# Nanobody design against an Acidobacteriota coiled-coil protein

The target is a coiled coil domain-containing protein from Acidobacteriota, possibly a single domain of it: MFEKRKAYESNLEAQLAMWKADIDVLRAKAGRAEVSAKVQYDKTIDSLERTHAEAGQRLHSLQEAGDETWESLKTGTEKAWTELRDLFHHSRGKH

The starting nanobody, numbered sequentially along its chain, is: QVQLVESGGGLVQPGRSLRLSCAASGYPVDDDINAWYRQAPGKQRELVASISIFGITNYADSVKGRFTISRDNGKNTVYLQMNSLKPEDTAVYYCNVGFNKYWGQGTQVTVSS

Modelled complex:
């Protein structure tokens, strides 16, 4: 458990960066894909990028929040992380 | 039911090596970001190493060049190879999946003469 606000936020920021790197990997793979598969690949990656951007906006709001509102924003931020992870899980194609 | 079980901790002399293992059950280790955290007495839990879904690694500055995170999907296990151990590495080490989603119970690493 992260007990201090700054450490918690820094770890969320690191995870967001790791997910961005993975999206970039997927985008590069899509660039090599057959034309028939590329449209679905691009749609999935676009969804990942939008969800990642939304998570980043929530983290930014969390980082700017006063102490009184921080705890309430934390829950919504963690929900966004869960949504992004779930989208990655479904986007991996063949398991 | 997801379980993460750490092993491989112990008491070692400075300069020695340990390899920590985190065996996962009920959850494929490559379905989310995996991380090792550590917590020394009186300190905040800190990120030590992480490995992304596609294998991209990240390390705390204090362990770069000495520690290596890796993943064996066939054994559903995440490892932390810890070389050139220093007294400052003494902590309980926790394996983690999905940031705050799943945690192991921790394994103690003590580096002391």
């Amino acid at each position: 458990m992260f007990e201090k606000r700054k450490a918690y936020e820094s770890n969320l920021e690191a995870q967001l960066a790791m997910w961005k790197a993975d999206i970039d990997v997927l985008r590069a793979k899509a660039g090599r894909a057959e034309v028939s598969a590329k449209v679905q690949y691009d749609k999935t990656i676009d969804s990942l990028e939008r969800t990642h951007a939304e998570a980043g906006q929530r983290l930014h709001s969390l980082q700017e929040a006063g102490d009184e509102t921080w705890e309430s924003l934390k829950t919504g931020t963690e929900k966004a992380w869960t949504e992004l992870r779930d989208l990655f899980h479904h986007s991996r194609g063949k398991h | 039911q997801v379980q993460l079980v750490e092993s491989g901790g112990g008491l070692v002399q400075p300069g020695r090596s340990l390899r920590l293992s985190c065996a996962a059950s009920g959850y494929p280790v490559d379905d989310d970001i995996n991380a090792w955290y550590r917590q020394a007495p009186g300190k905040q839990r800190e990120l030590v190493a992480s490995i992304s879904i596609f294998g991209i690694t990240n390390y705390a500055d204090s362990v770069k060049g000495r520690f290596t995170i890796s993943r064996d999907n066939g054994k559903n296990t995440v490892y932390l190879q810890m070389n050139s151990l220093k007294p400052e590495d003494t902590a309980v080490y926790y394996c983690n999946v999905g940031f705050n989603k799943y945690w192991g119970q921790g394994t103690q690493v003590t580096v002391s003469s």

All structures and binding outcomes here come from computation, with none measured in the laboratory.

## The CDR3 side of the interface

What happens when the binder takes I56V in CDR2, with G98D and F99Y in CDR3? It is predicted to bind more tightly and becomes the template, the best design so far, on which later trials build. Binder Y99 keeps target Y8 and N11 but loses F2, L12 and Q15, while its neighbor N100 gains a hydrogen bond to Y8. V56 lets go of target V25, and D98 gives up glycine's backbone hydrogen bond to target R85. With so many losses, the contacts do not readily explain the gain.

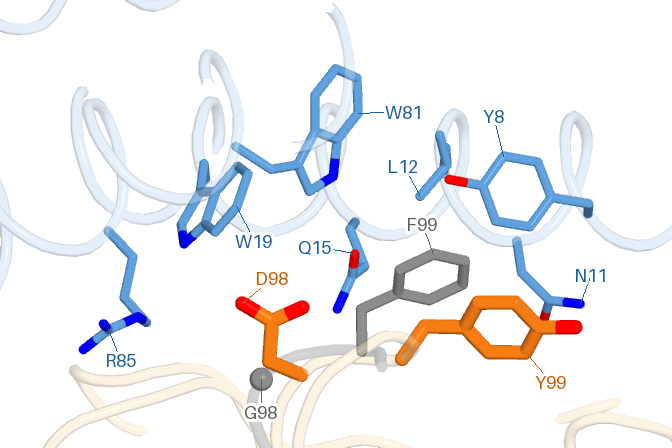
F99Y and G98D near target Y8, N11, Q15 and R85, with old side chains gray, new ones orange and target residues blue. Here and below, any dashes link polar atoms that lie close in one sampled model; the discussion ignores those that don't recur across predictions.

How do D30E in CDR1, S50T in CDR2 and D98R in CDR3 fare together? The variant is predicted to bind far more weakly, and it cannot be placed reliably on the target. In the template, binder D30 forms a salt bridge with target R92, S50 grazes M18 and D98 lies near R85. An arginine at 98 could repel R85, although any of the three mutations may contribute.

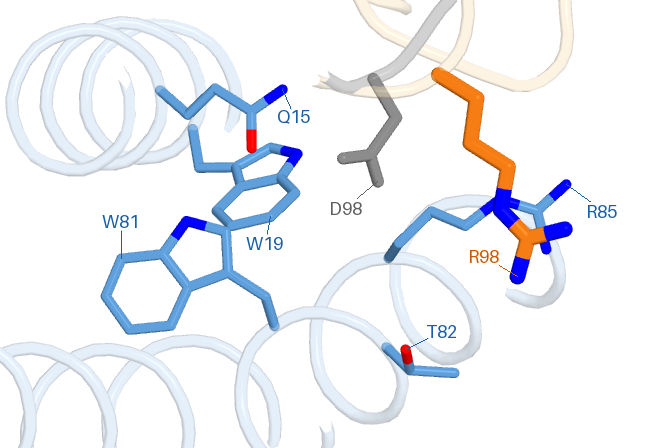
D98R near target Q15, W81 and R85.

What about pairing Y99F with N100G? Much weaker binding is predicted, with no dependable structure for the complex. The binder loses the hydroxyl of Y99, which rests against target Y8 and N11, and the side chain that hydrogen-bonds to Y8 from position 100. Glycine may also leave the loop too flexible.

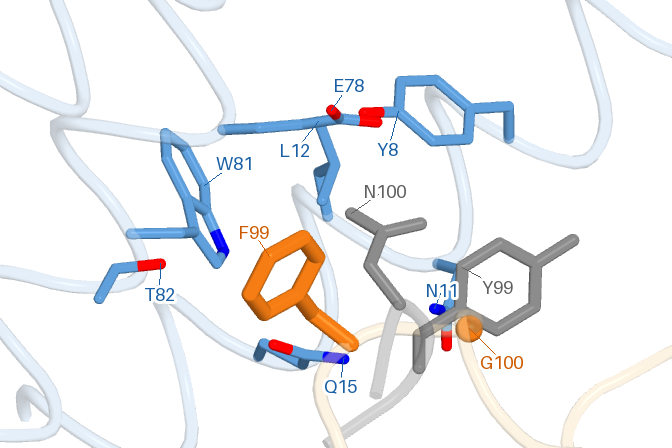
Y99F and N100G near target Y8, N11 and L12.

Suppose the binder takes D30E, I53V in CDR2 and N100P? This design is predicted to bind more tightly and is the new template. Binder E30 touches target R92 without the former hydrogen bond and salt bridge. V53 keeps its backbone hydrogen bond to target D22 and shifts from F88 to R92, while D98 settles against R85. P100 contacts target Y8 with no hydrogen bond, so that bond appears dispensable. Proline may stiffen the loop, but the credit cannot be divided among the three.

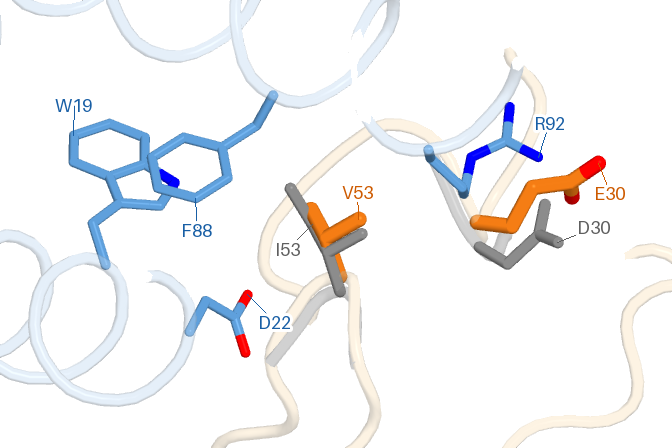
I53V and D30E near target D22, F88 and R92.

Can CDR3 carry two positive charges, Y99R and P100K? The pair is predicted to bind far more weakly, and no trustworthy arrangement emerges. In this template, binder Y99 lies against target Y8, N11, L12 and Q15 and hydrogen-bonds to N11, with P100 also on Y8. Flexible, charged chains are probably poor substitutes for two rings on this uncharged patch.

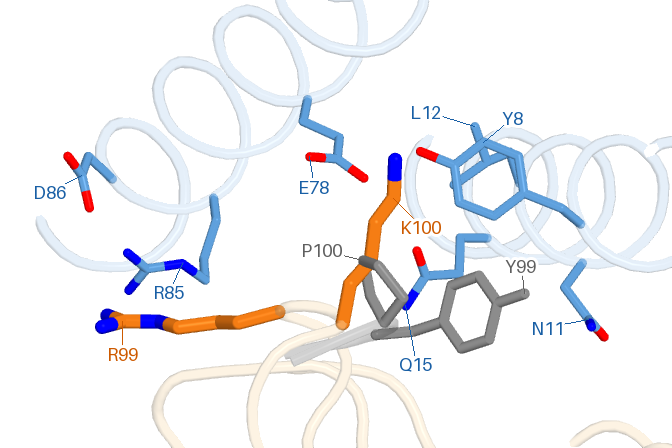
Y99R and P100K laid onto the template's pose, near target Y8, N11, L12 and Q15.

## CDR2 and the surface around target M18 and D22

What follows from S50Y and I51M in CDR2, with K101R in CDR3? The variant is predicted to bind more weakly. Where serine only brushed target M18, binder Y50 covers A14 and M18 and hydrogen-bonds to the backbone of N11. M51 remains marginal, and N58 loses its contact with M18. Binder R101 presses against target R85, and that meeting of like charges may outweigh the added contacts.

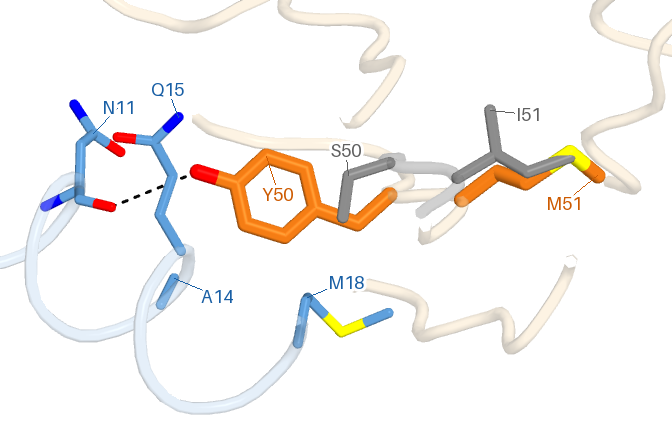
S50Y and I51M near target N11, A14 and M18.

Can asparagine replace two aromatic residues, as F54N in CDR2 and Y99N? Predicted binding is far weaker, and the binder's position becomes uncertain. Binder F54 had covered target D22, V25, L26, F88 and R92, while Y99 covered the patch around Y8. A small amide can form hydrogen bonds but would bury much less surface at either site.

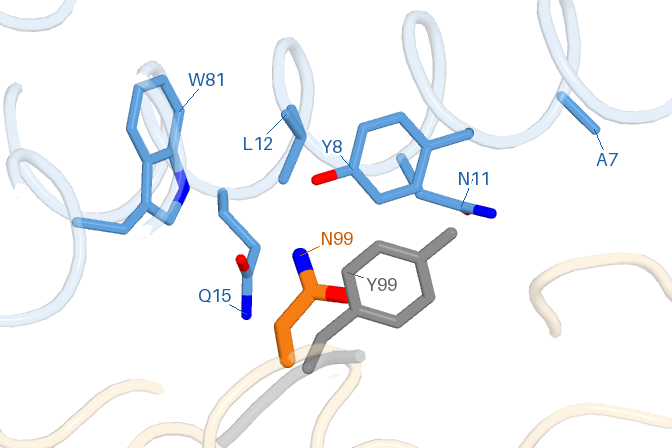
Y99N laid onto the template's pose, near target Y8, N11, L12 and Q15.

How does the binder respond to D32S in CDR1, with S52Y and F54E? It is predicted to bind much more weakly, with no credible model of the complex. D32S removes a salt bridge to target R85. Binder S52 had fitted against target M18 and hydrogen-bonded to D22, where tyrosine may be too large. E54 would bring a negative charge toward D22 and the nonpolar V25.

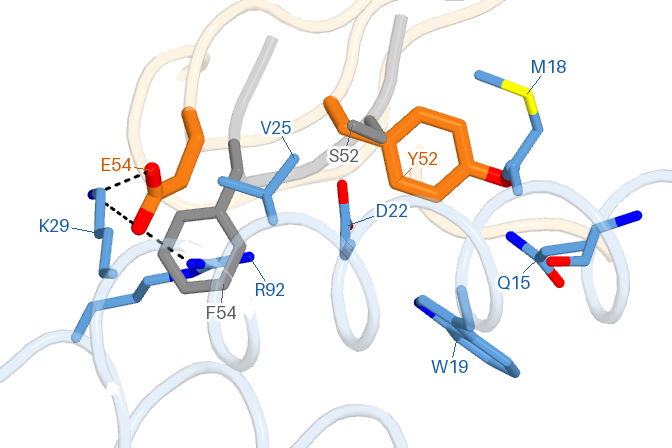
F54E and S52Y near target M18, D22 and V25.

And if the mutations are V53P, D98A and Y99K? The model predicts far weaker binding and leaves the docking unresolved. Proline lacks a backbone NH, which could cost binder position 53 its hydrogen bond to target D22. Alanine cannot keep the salt bridge that D98 makes with target R85, and lysine removes the ring beside Y8.

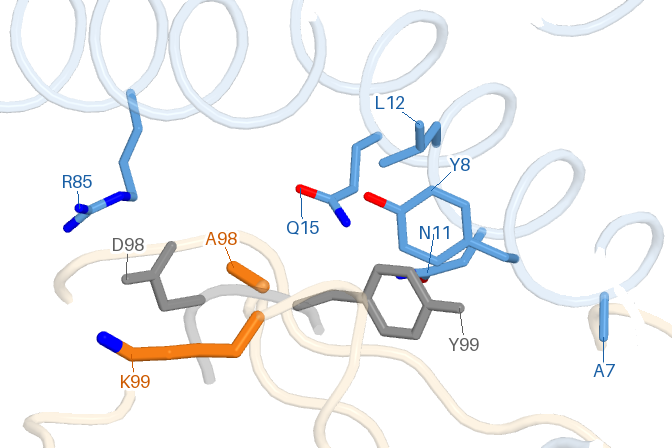
Y99K and D98A near target Y8, N11 and R85.

What do S50V and N58A, both in CDR2, do? Together they are predicted to bind more tightly, and the variant takes over as the template. Binder V50 sits against target M18, which serine hardly reached, while A58 withdraws from it. V56 also gains contact with M18, and Y99 adds a backbone hydrogen bond to target Q15. Surrounding methionine with compact nonpolar groups plausibly helps, though neither mutation is tested alone.

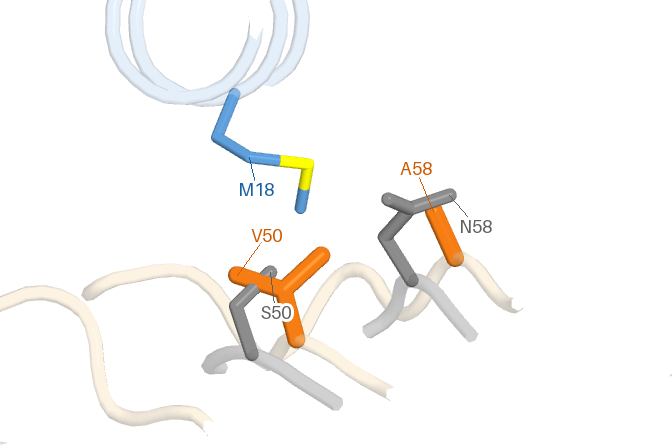
S50V and N58A near target M18.

Is there room for S52R, A58P and Y99D? The combination is predicted to bind far more weakly and yields no reliable binding geometry. Arginine might pair with target D22, but it must fit where the small binder S52 meets M18. Proline could distort the strand at 58, and aspartate removes the ring that spans target Y8 to Q15.

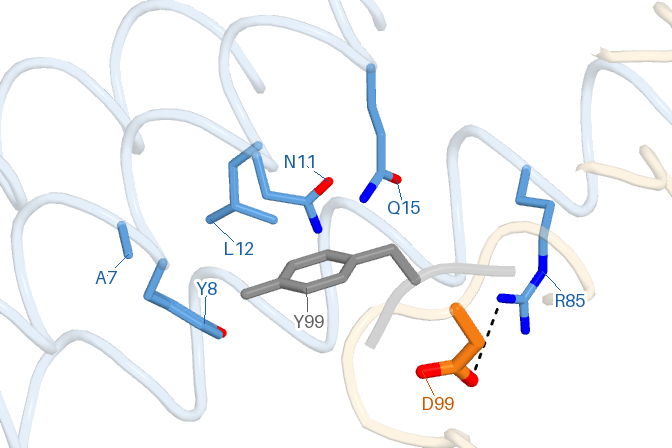
Y99D near target Y8, N11, L12 and Q15.

## CDR1 and its neighbors around target W19 and R85

What comes of larger side chains, with I33Y in CDR1, V50I and Y99W? Far weaker binding is predicted. Binder I33 had touched target Q15, M18 and W19, whereas Y33 reaches only W19. W99 keeps target L12 and Q15 but loses Y8, N11 and both hydrogen bonds. I50 stays on M18, yet binder F54 loses its backbone bond to D22. The added bulk seems to unseat the binder.

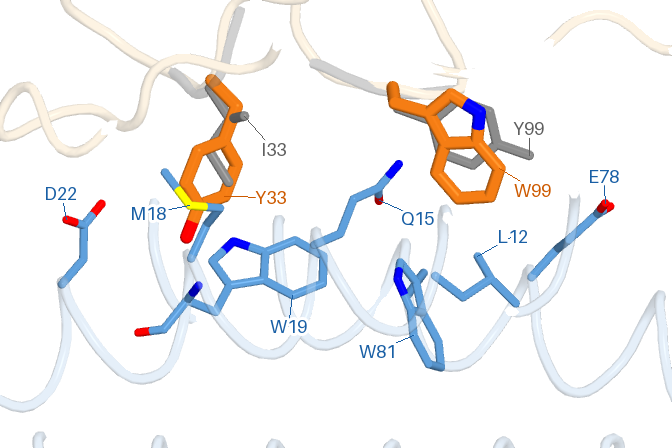
Y99W and I33Y near target L12, Q15, M18 and W19, with the old binder laid onto the new pose.

What is the effect of F54K with D98N? The variant is predicted to bind more weakly than the template. Binder K54 keeps the backbone hydrogen bond to target D22, but loses V25 and R92 and comes near the like-charged K29. N98 hydrogen-bonds to target R85 in place of a salt bridge. Either the lost ring or the lost charge pair could account for the decline.

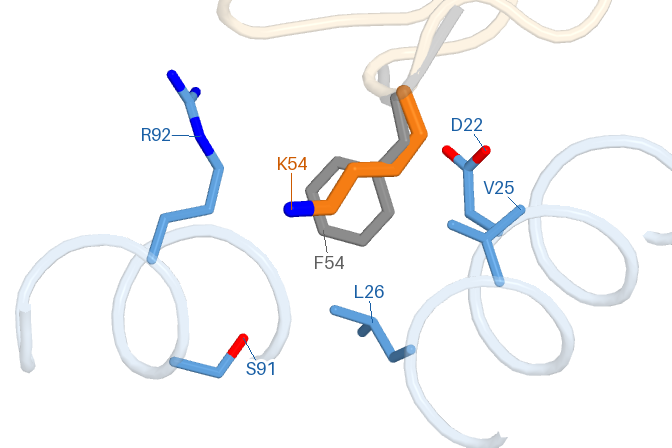
F54K near target D22, V25, L26 and R92.

How does CDR1 do with two aromatics, D32F and I33W? This design is predicted to bind far more weakly. Binder W33 reaches the same target residues as isoleucine, Q15, M18 and W19, and F32 still lies against R85. The evident loss is the salt bridge from D32, which suggests that touching R85 is no substitute for balancing its charge. Crowding by tryptophan may also contribute.

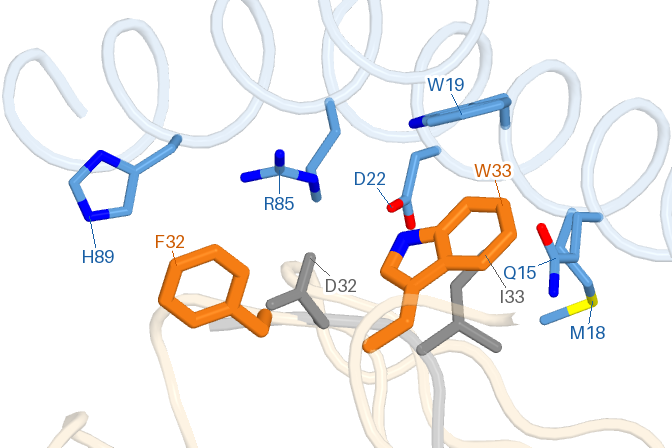
I33W and D32F near target M18, W19 and R85.

What about I33V alongside F54Y and G55H in CDR2? The prediction is for weaker binding. Binder Y54 keeps phenylalanine's contacts and adds target F88 and a hydrogen bond to S91, while H55, like glycine, only skims D22. The shorter V33 retains target W19 but loses Q15 and M18, and Y99 also parts from Q15. Those central losses may outweigh the gains at the edge.

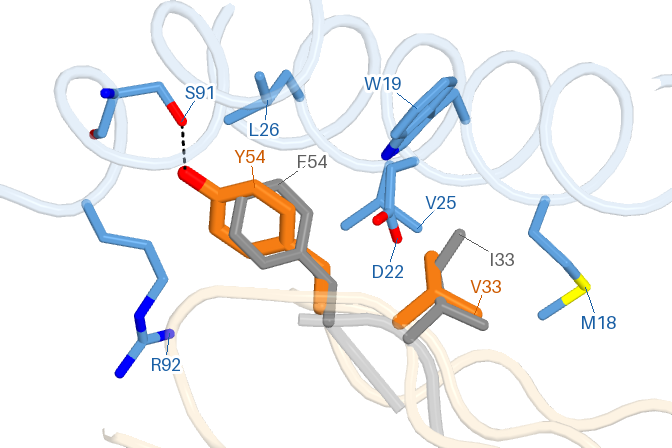
F54Y and I33V near target M18, W19, D22 and S91.

Where do E30T, V50D and G55L lead? The variant is predicted to bind much more weakly, and its placement is too uncertain to read contacts from. Threonine removes a negative charge beside target R92, and aspartate puts one against the nonpolar M18. Binder G55 has little contact to lose, but leucine may strain the loop there.

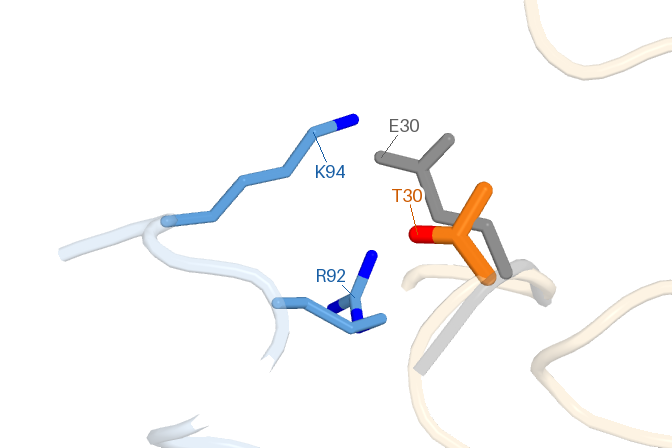
E30T laid onto the template's pose, near target R92 and K94.

Does I33V behave differently when paired with D98P? Predicted binding is far weaker than the template's. This time binder V33 keeps target Q15 and M18 but loses W19. P98 moves to target N11 and Q15, abandoning the salt bridge with R85, and Y99 leaves Y8, N11 and Q15 for E78. Proline probably reshapes CDR3, since Y99 shifts less in the other I33V variant.

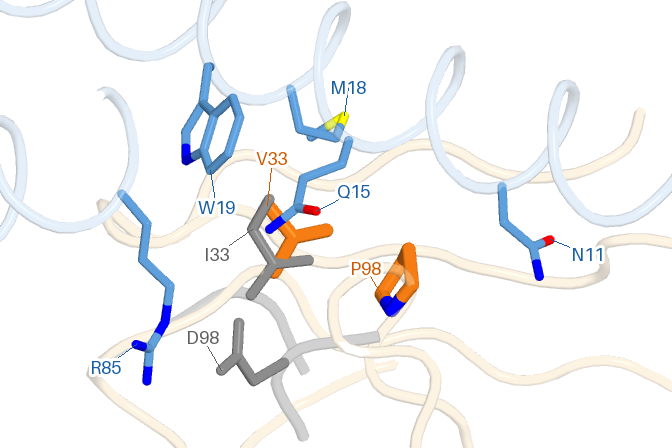
I33V and D98P near target N11, Q15, W19 and R85.

What happens with three conservative mutations, E30D, D31E and Y99F? The binder is predicted to bind more weakly. The salt bridge to target R92 passes from binder position 31 to 30, and E31 stays against H89. F99 still covers target Y8, N11, L12 and Q15, but the hydrogen bonds to N11 and Q15 disappear. Tyrosine's polar contacts may therefore matter, although the CDR1 mutations prevent a clean comparison.

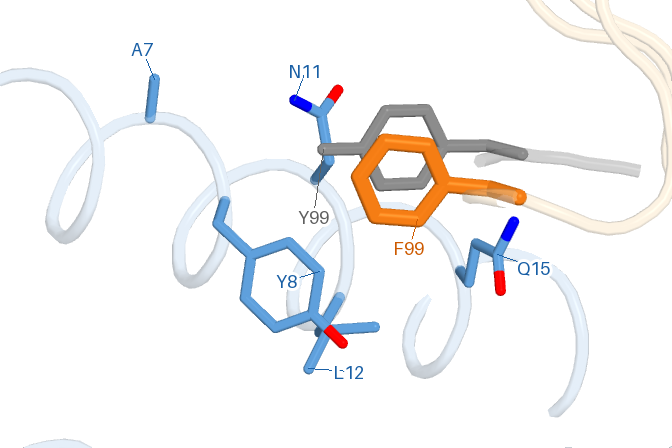
Y99F near target Y8, N11, L12 and Q15.

## What this target wants from a binder

The best design is the template formed by S50V and N58A, which also carries I56V, G98D, F99Y, D30E, I53V and N100P: QVQLVESGGGLVQPGRSLRLSCAASGYPVEDDINAWYRQAPGKQRELVAVISVFGVTAYADSVKGRFTISRDNGKNTVYLQMNSLKPEDTAVYYCNVDYPKYWGQGTQVTVSS

It is predicted to bind far more tightly than the starting nanobody, with moderate confidence in the modelled interface.

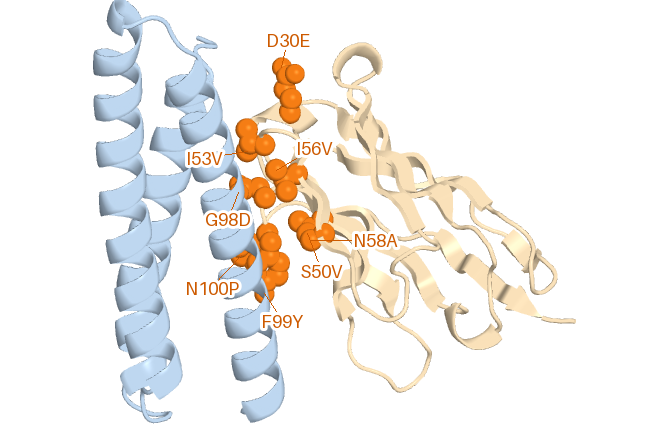
The final complex, with the target pale blue, the binder pale orange and side chains that differ from the start as orange spheres.

Since every trial combines mutations, preferences at single positions are inferences. The predictions favor tyrosine at binder position 99, covering target Y8, N11, L12 and Q15, with proline beside it and framework Y37 also hydrogen-bonding to N11. Around target M18 they favor compact nonpolar side chains: isoleucine at 33, which also reaches Q15 and W19, and valine at 50 and 56. In CDR2, a small S52 and the backbones of 53 and 54 hydrogen-bond to target D22, while an aromatic ring at 54 covers V25 and L26. The target's arginines call for acidic partners, with binder D32 and D98 facing R85 and D31 facing R92.

The predictions disfavor variants that give up the salt bridges to R85 or bring more positive charge toward it, put charged side chains at binder 50, 54 or 99, or place bulky ones at 33 or 52. Additional contacts appear to offer little when they come at the expense of these central interactions.